# Side-chain swaps in a minibinder for an AAC(3)-I acetyltransferase

The target was an AAC(3)-I family aminoglycoside N-acetyltransferase.

Target sequence: MPPEIRLLQPDDVSLMHALLTMFGEAFHEADTYGSNRPGDDYLRELLKSDSFLALAAVRDGAVVGGLTAYVLRKYEQARSEVYIYDLAVAASHRRQGIATALIETLKPIAAARGAYVIIVQADTGEEDQPAITLYSKLGTREDVLHFDIDVH

Starting binder: SDYIDVQGDKLIATGNDPREIPLAYISRDADGVERQNPAATIDLAPSVQELPPAERERVALEWGARILRALDGDDDDAADDRAERARRR

Predicted complex (target, then binder):
């Protein structure tokens, strides 16, 4: 049976925890997404934000995929962009169209929030090639440089 | 009520709120009993929200069909579904 795809609401903190656990497993980042995870009050406030979106694909009561995204309000015109931050599908459920379905579900949500485009970045290692293939299929690639600038 | 057939699954709207339309697909068990299975809720853009209810439902059903078709593994979907990870920070 197809999974249900849900946009998380502030009351969905338990589902947000499950999504973060699935991300930690998929990315092999147990510290970032597990031991260092924020508490319920932080997550609830994040889910209340008009600028944060979390989608979960749920099958048999388990999160099998999901994405998080940010709504970036623009200033040069009254419009927004939606930036996908994390996207993952549980290893046991890959190659079933779940990543595409998550992005397709995001499109009308993004449009309703005034977005004219969804943007996403990918890392360039061997383990990142599936994401690059997916994004190349769904959108238009642009080559840009990413920089980290310390705030200290 | 209106529906879209996606590879044998009937997709219906289960509400008509102008801001969002919940969708379900219909399955039938061995006894012929129909079940509604939640699929997704489609948020509607402001311009769509002003349309008559039937037109809002049609827009939502067309989005739902795209989602369900991706999950059914159509030729142009992520059949190779290799996006295991997005960029991390």
């Amino acid at each position: 049976m197809p999974p249900e795809i849900r946009l998380l609401q502030p009351d969905d903190v338990s589902l947000m925890h499950a999504l973060l656990t699935m991300f930690g497993e998929a990315f092999h980042e147990a510290d970032t997404y597990g031991s260092n995870r924020p508490g319920d009050d932080y997550l609830r406030e994040l889910l209340k934000s008009d600028s944060f979106l979390a989608l979960a694909a749920v099958r048999d009561g388990a999160v099998v995929g999901g994405l998080t995204a940010y709504v970036l309000r623009k200033y040069e015109q009254a419009r927004s962009e939606v930036y996908i931050y994390d996207l993952a599908v549980a290893a046991s459920h890959r190659r079933q169209g779940i990543a595409t379905a998550l992005i397709e579900t995001l499109k009308p949500i993004a449009a309703a929030r005034g977005a004219y485009v969804i943007i996403v970045q990918a890392d360039t290692g061997e383990e990142d090639q599936p994401a690059i293939t997916l994004y190349s299929k769904l959108g238009t690639r642009e080559d840009v440089l990413h920089f980290d600038i310390d705030v200290h | 009520s209106d529906y879209i057939d996606v590879q044998g699954d009937k997709l219906i709207a289960t509400g008509n709120d102008p801001r969002e339309i919940p969708l379900a697909y219909i399955s039938r068990d061995a006894d012929g009993v129909e079940r509604q299975n939640p699929a997704a809720t489609i948020d509607l853009a402001p311009s769509v929200q002003e349309l008559p209810p039937a037109e809002r439902e049609r827009v939502a059903l067309e989005w739902g069909a795209r989602i369900l078709r991706a999950l059914d593994g159509d030729d142009d979907d992520a059949a190779d579904d290799r996006a295991e990870r997005a960029r991390r920070r």

All structures here were predicted, and every verdict on binding was computed from their interfaces rather than measured.

## D9Y+R82A

The first variant, D9Y+R82A, strengthened the modelled interaction relative to the start. In binder strand 2, D9 had no steady partner, whereas Y9 lay against target P2, a natural pairing of aromatic ring and proline. In the binder's C-terminal tail, A82 touched target P130 just as arginine had. The ring contact may have helped, but neither swap was tested alone. This variant became the incumbent, the design on which further swaps were made.

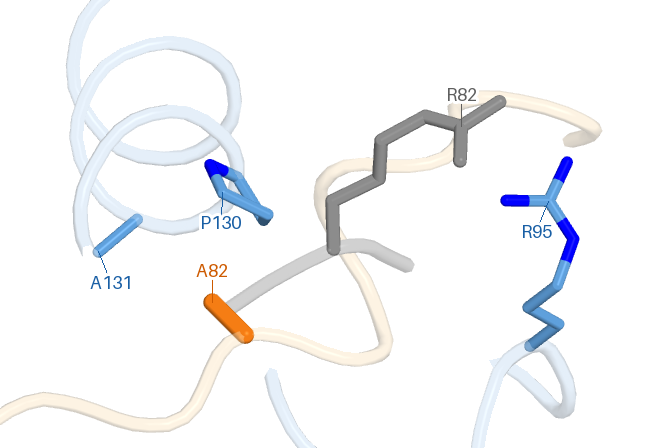
Binder R82A near target R95, P130 and A131, with the old side chain gray, the new one orange and target residues blue. The close-ups each come from a single predicted structure, whose polar contacts are dashed; the text counts only contacts that most of the models share.

## D43P+D72L

With D43P+D72L, the modelled interaction grew stronger again. In binder strand 4, P43 gave up the aspartate's salt bridge to target R113, kept target I109 and added A112. In binder helix 2, D72 had made no lasting contact, but L72 reached target P2, as did its neighbour L71. Trading charges for nonpolar packing plausibly suited these hydrophobic patches. Both swaps were carried forward.

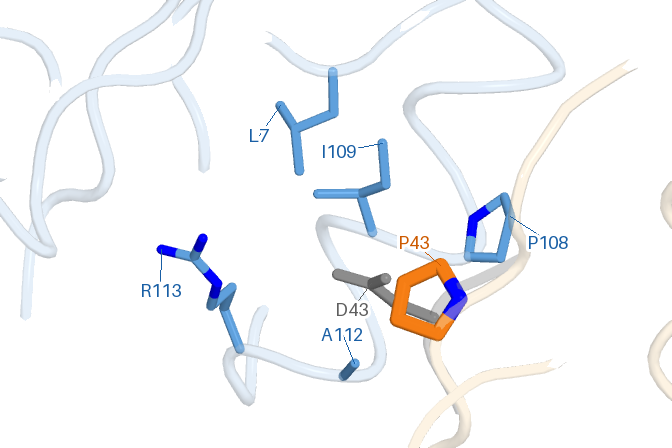
Binder D43P beside target P108, I109, A112 and R113.

## D81T

D81T left the modelled interaction essentially unchanged. In the binder's tail, D81 had contacted target R94 and formed a salt bridge with R95; T81 lay against target L87 instead. Binder E84 gained a hydrogen bond to the backbone of target D123, but also approached its like charge. Gains and losses may have cancelled, and the incumbent stayed.

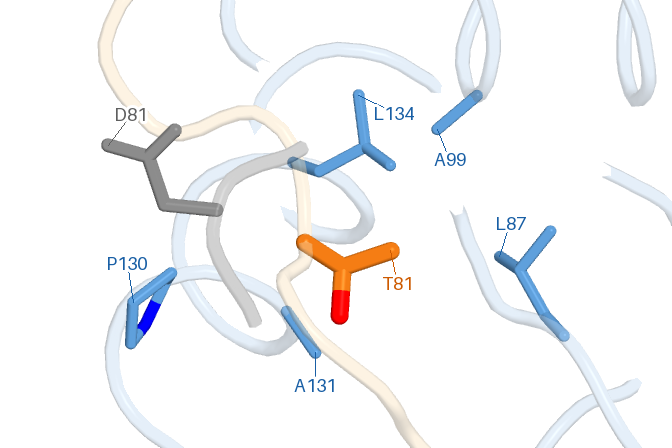
Binder D81T near target L87, A99 and L134, with the old binder laid onto the new pose.

## P38K+A70L

The modelled interaction weakened with P38K+A70L, and the pair was dropped. Lysine in binder strand 4 retained proline's contact with target E4. In binder helix 2, L70 kept alanine's contacts with target T100 and A101 and extended to E104. The extra contact brought no net benefit: leucine may have crowded the target helix, or losing proline may have loosened the binder strand.

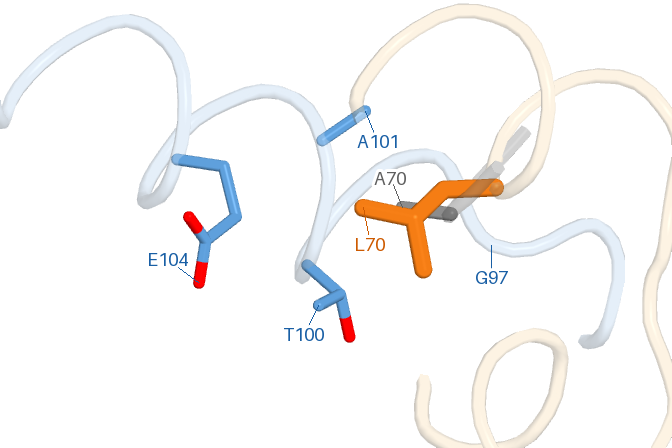
Binder A70L facing target T100, A101 and E104.

## N37S+A83F

N37S+A83F made no appreciable difference to the modelled interaction. Shortening binder residue 37, in strand 4, nearly removed its contact with target M1. In the tail, A83 had touched target A26 and F27, while F83 settled among target L87, A88, V89, A99, A131 and L134. That hydrophobic setting suited phenylalanine, but losses elsewhere, including binder L71 against target P2, perhaps offset it. Neither swap was kept.

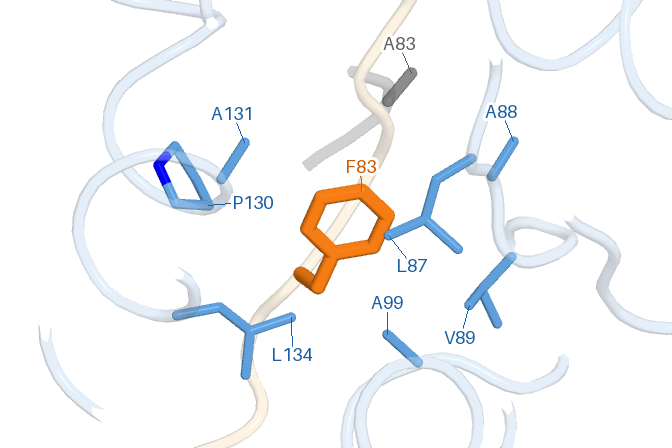
Binder A83F among target L87, V89, A99 and L134, with the old binder superimposed on the new pose.

## A70K+D77M

A70K+D77M made the modelled interaction far weaker and was rejected. In binder helix 2, K70 still met target T100 and A101. In the tail, D77 had only grazed target R95 and G97, and M77 found no steady partner. Both variants that enlarged A70 had fared worse, suggesting a tight space where a long, charged side chain was especially costly. Each included a second swap, however, so the cause remained uncertain.

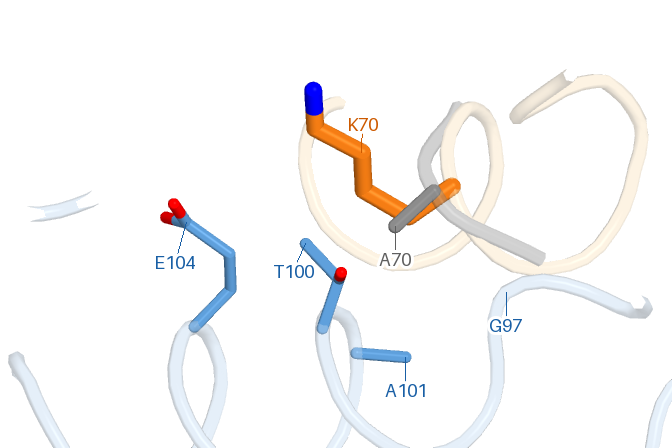
Binder A70K facing target G97, T100, A101 and E104.

## R87M

The modelled interaction held steady with R87M. In the binder's tail, arginine had rested against target D123 and H146, while methionine contacted target Q121, A122 and D123. A positive charge seemed dispensable here, even beside an aspartate. The incumbent retained R87.

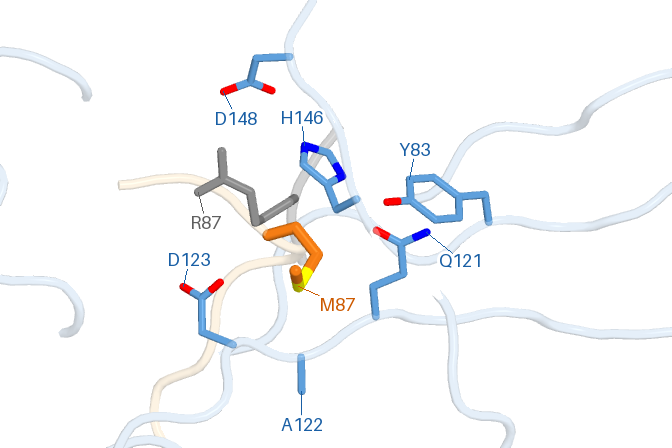
Binder R87M near target Q121, A122, D123 and H146.

## A39L

On its own, A39L produced a stronger modelled interaction and joined the incumbent. This residue in binder strand 4 made a backbone-to-backbone hydrogen bond with target I5 both before and after the swap, so its direct contacts did not explain the gain. Leucine's greater preference for strands may have steadied the pairing. Farther away, binder D80 gained a hydrogen bond to the backbone of target Q96 and binder A82 reached target A131, while binder Y9 left target P2.

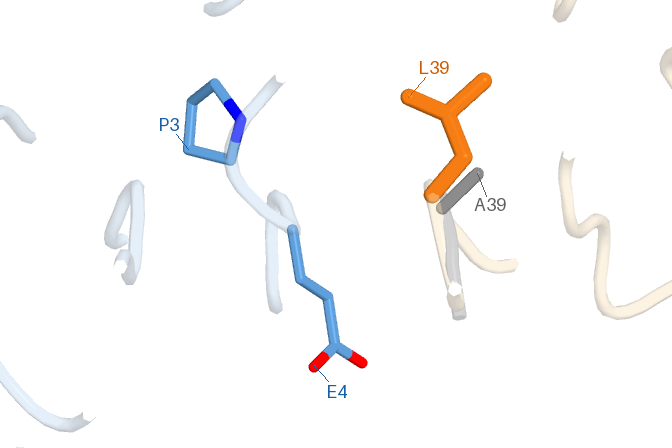
Binder A39L beside target P3 and E4.

## D81A+E84S

D81A+E84S roughly matched the new incumbent in modelled strength and was set aside. In the binder's tail, A81 touched target A131, giving up R94 and the salt bridge to R95. Binder S84 lost glutamate's packing against target A122 and A131, but added a hydrogen bond to Y135. Its backbone pairing with target L87 survived and may have mattered more than either acidic side chain.

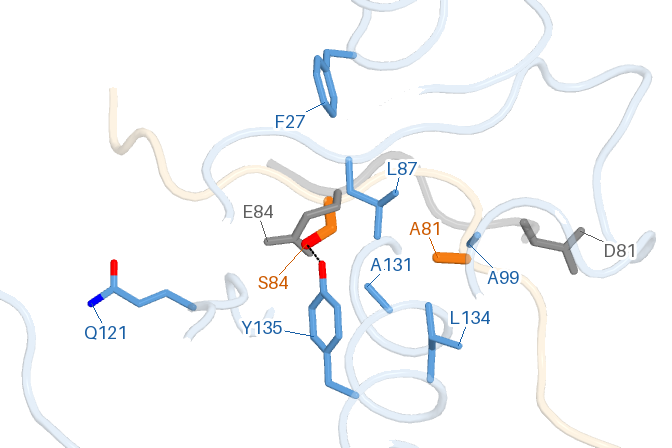
Binder D81A+E84S near target L87, A131 and Y135.

## D80P

Little changed in modelled strength with D80P. In the binder's tail, D80 had hydrogen-bonded to the target backbone from Q96 through A99. Proline, lacking a polar side chain, made none of those bonds and rested against target R95 and P130. The contacts did not explain why losing that network cost so little. D80 stayed.

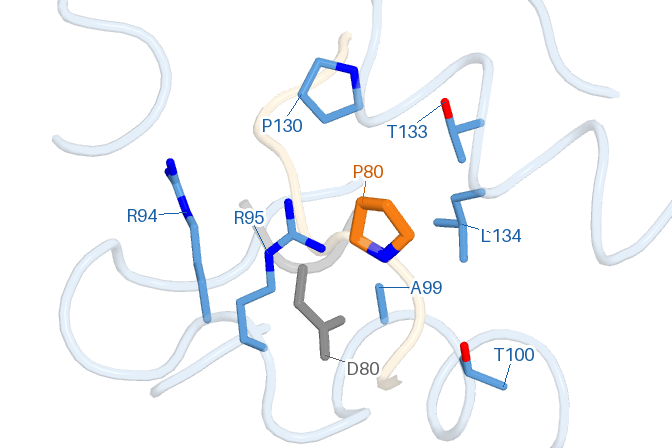
Binder D80P near target R94, R95, A99 and P130.

## D75E

D75E had no clear effect on the modelled interaction and was not adopted. Neither residue at this binder loop position held a steady target contact, so lengthening the side chain while keeping its charge probably altered little at the interface.

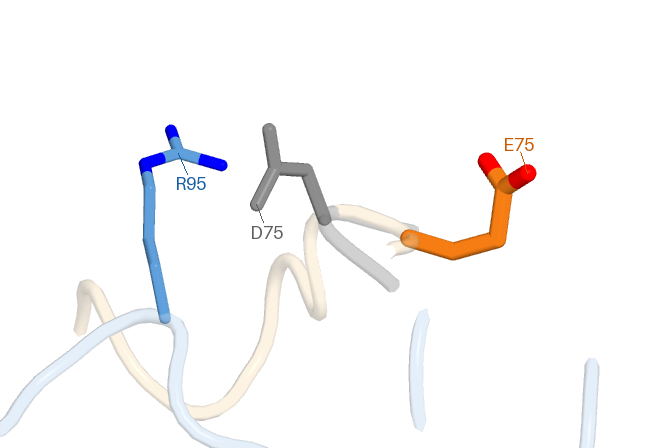
Binder D75E with target R95.

## R85L+R87H

After R85L+R87H, the modelled interaction was about as strong as before. In the binder's tail, L85 preserved the contact with target F27, suggesting that arginine's hydrocarbon stem had served the same role. Binder H87 lay against target Y85, giving up arginine's contact with H146 and hydrogen bond to Q121. Neither arginine appeared essential, though the incumbent kept both.

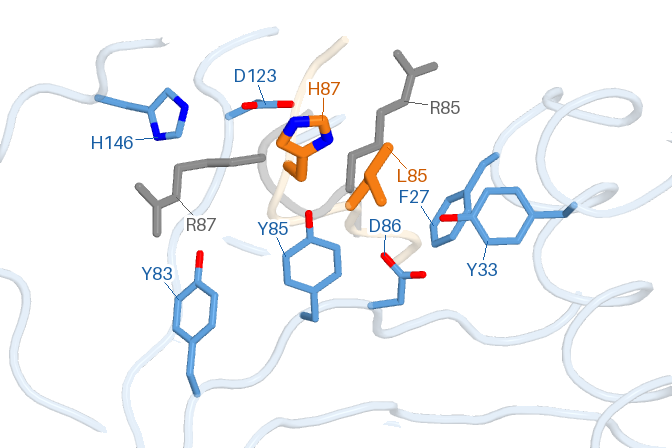
Binder R85L+R87H near target F27, Y85 and H146.

## A79D+A86R

The variant A79D+A86R came out about level with the incumbent in predicted strength and did not replace it. Binder tail residue 79 shifted from target L134 to the more polar T133. Binder R86 added hydrogen bonds to target Y83 and Q121 and kept the backbone pairing with Y85, but lost a bond to D86. The cost of stripping water from charged groups may have absorbed any benefit.

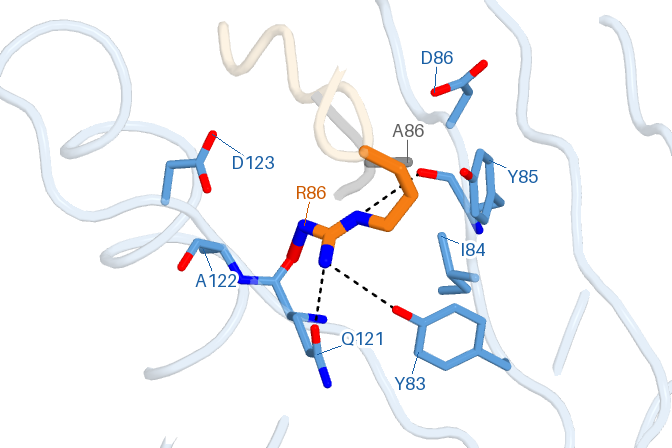
Binder A86R beside target Y83, Y85, D86 and Q121.

## W63Y+D77Y

W63Y+D77Y neither strengthened nor weakened the modelled interaction appreciably. In binder helix 2, tryptophan had covered target K107 and P108, whereas the smaller tyrosine covered only P108. Binder Y77 reached target T100, but the neighbouring tail residues A79 and D80 lost contacts. These shifts may have balanced, and the incumbent stood.

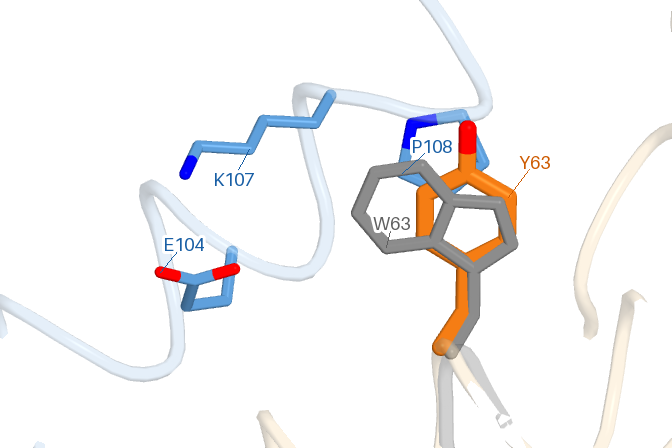
Binder W63Y facing target E104, K107 and P108.

## K10R+W63Q

The modelled interaction remained much the same with K10R+W63Q, so neither swap was retained. Binder position 10, in strand 2, had no steady partner with either side chain. In helix 2, Q63 lost target K107 but still touched P108 and hydrogen-bonded to the backbone of target E104. An aromatic ring therefore seemed unnecessary there.

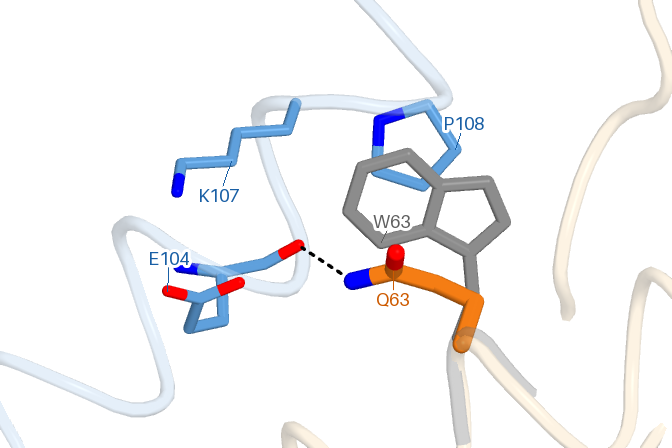
Binder W63Q facing target E104, K107 and P108.

## The final incumbent: D9Y+A39L+D43P+D72L+R82A

The best-ranked design carried D9Y+A39L+D43P+D72L+R82A. Its modelled interaction was far stronger than the starting binder's, and its interface was predicted with confidence.

Final binder: SDYIDVQGYKLIATGNDPREIPLAYISRDADGVERQNPLATIPLAPSVQELPPAERERVALEWGARILRALLGDDDDAADDAAERARRR

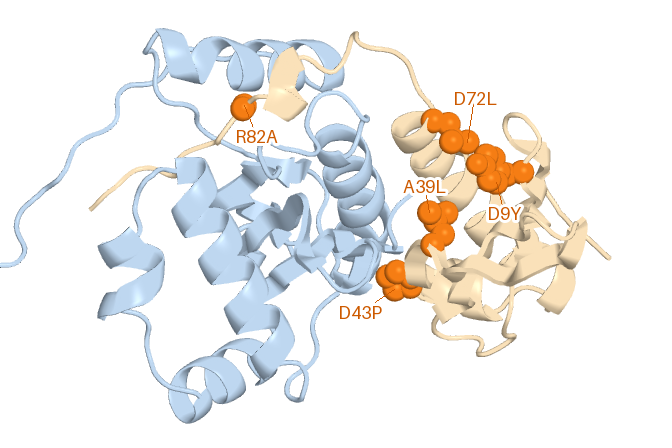
The whole final complex, with the target pale blue, the binder pale orange and side chains that differ from the start as orange spheres.

## What this target wanted from a binder

The predictions favored nonpolar packing against the target's N-terminus and its helix spanning I98 to A112. Binder Y25, L68, L71 and L72 gathered around target P2, while binder I42, P43, I67 and A70 lined that helix and R66 formed a salt bridge with target E104. At binder position 39, whose backbone paired with target I5, leucine was preferred to alanine, the only gain traced to a single swap. Binder Y9, P43, L72 and A82 each replaced a charged residue, but were supported only as members of pairs.

The main thing to avoid appeared to be bulk, especially charged bulk, at binder position 70, although the accompanying P38K and D77M were never cleared of blame. Binder position 63 tolerated tryptophan, tyrosine or glutamine, all touching target P108. In the tail, binder residues 84 and 86 paired through their backbones with target L87 and Y85 with either side chain tried. Most tail swaps rearranged contacts without improving predicted binding, so extra contacts there were a poor guide to a better design.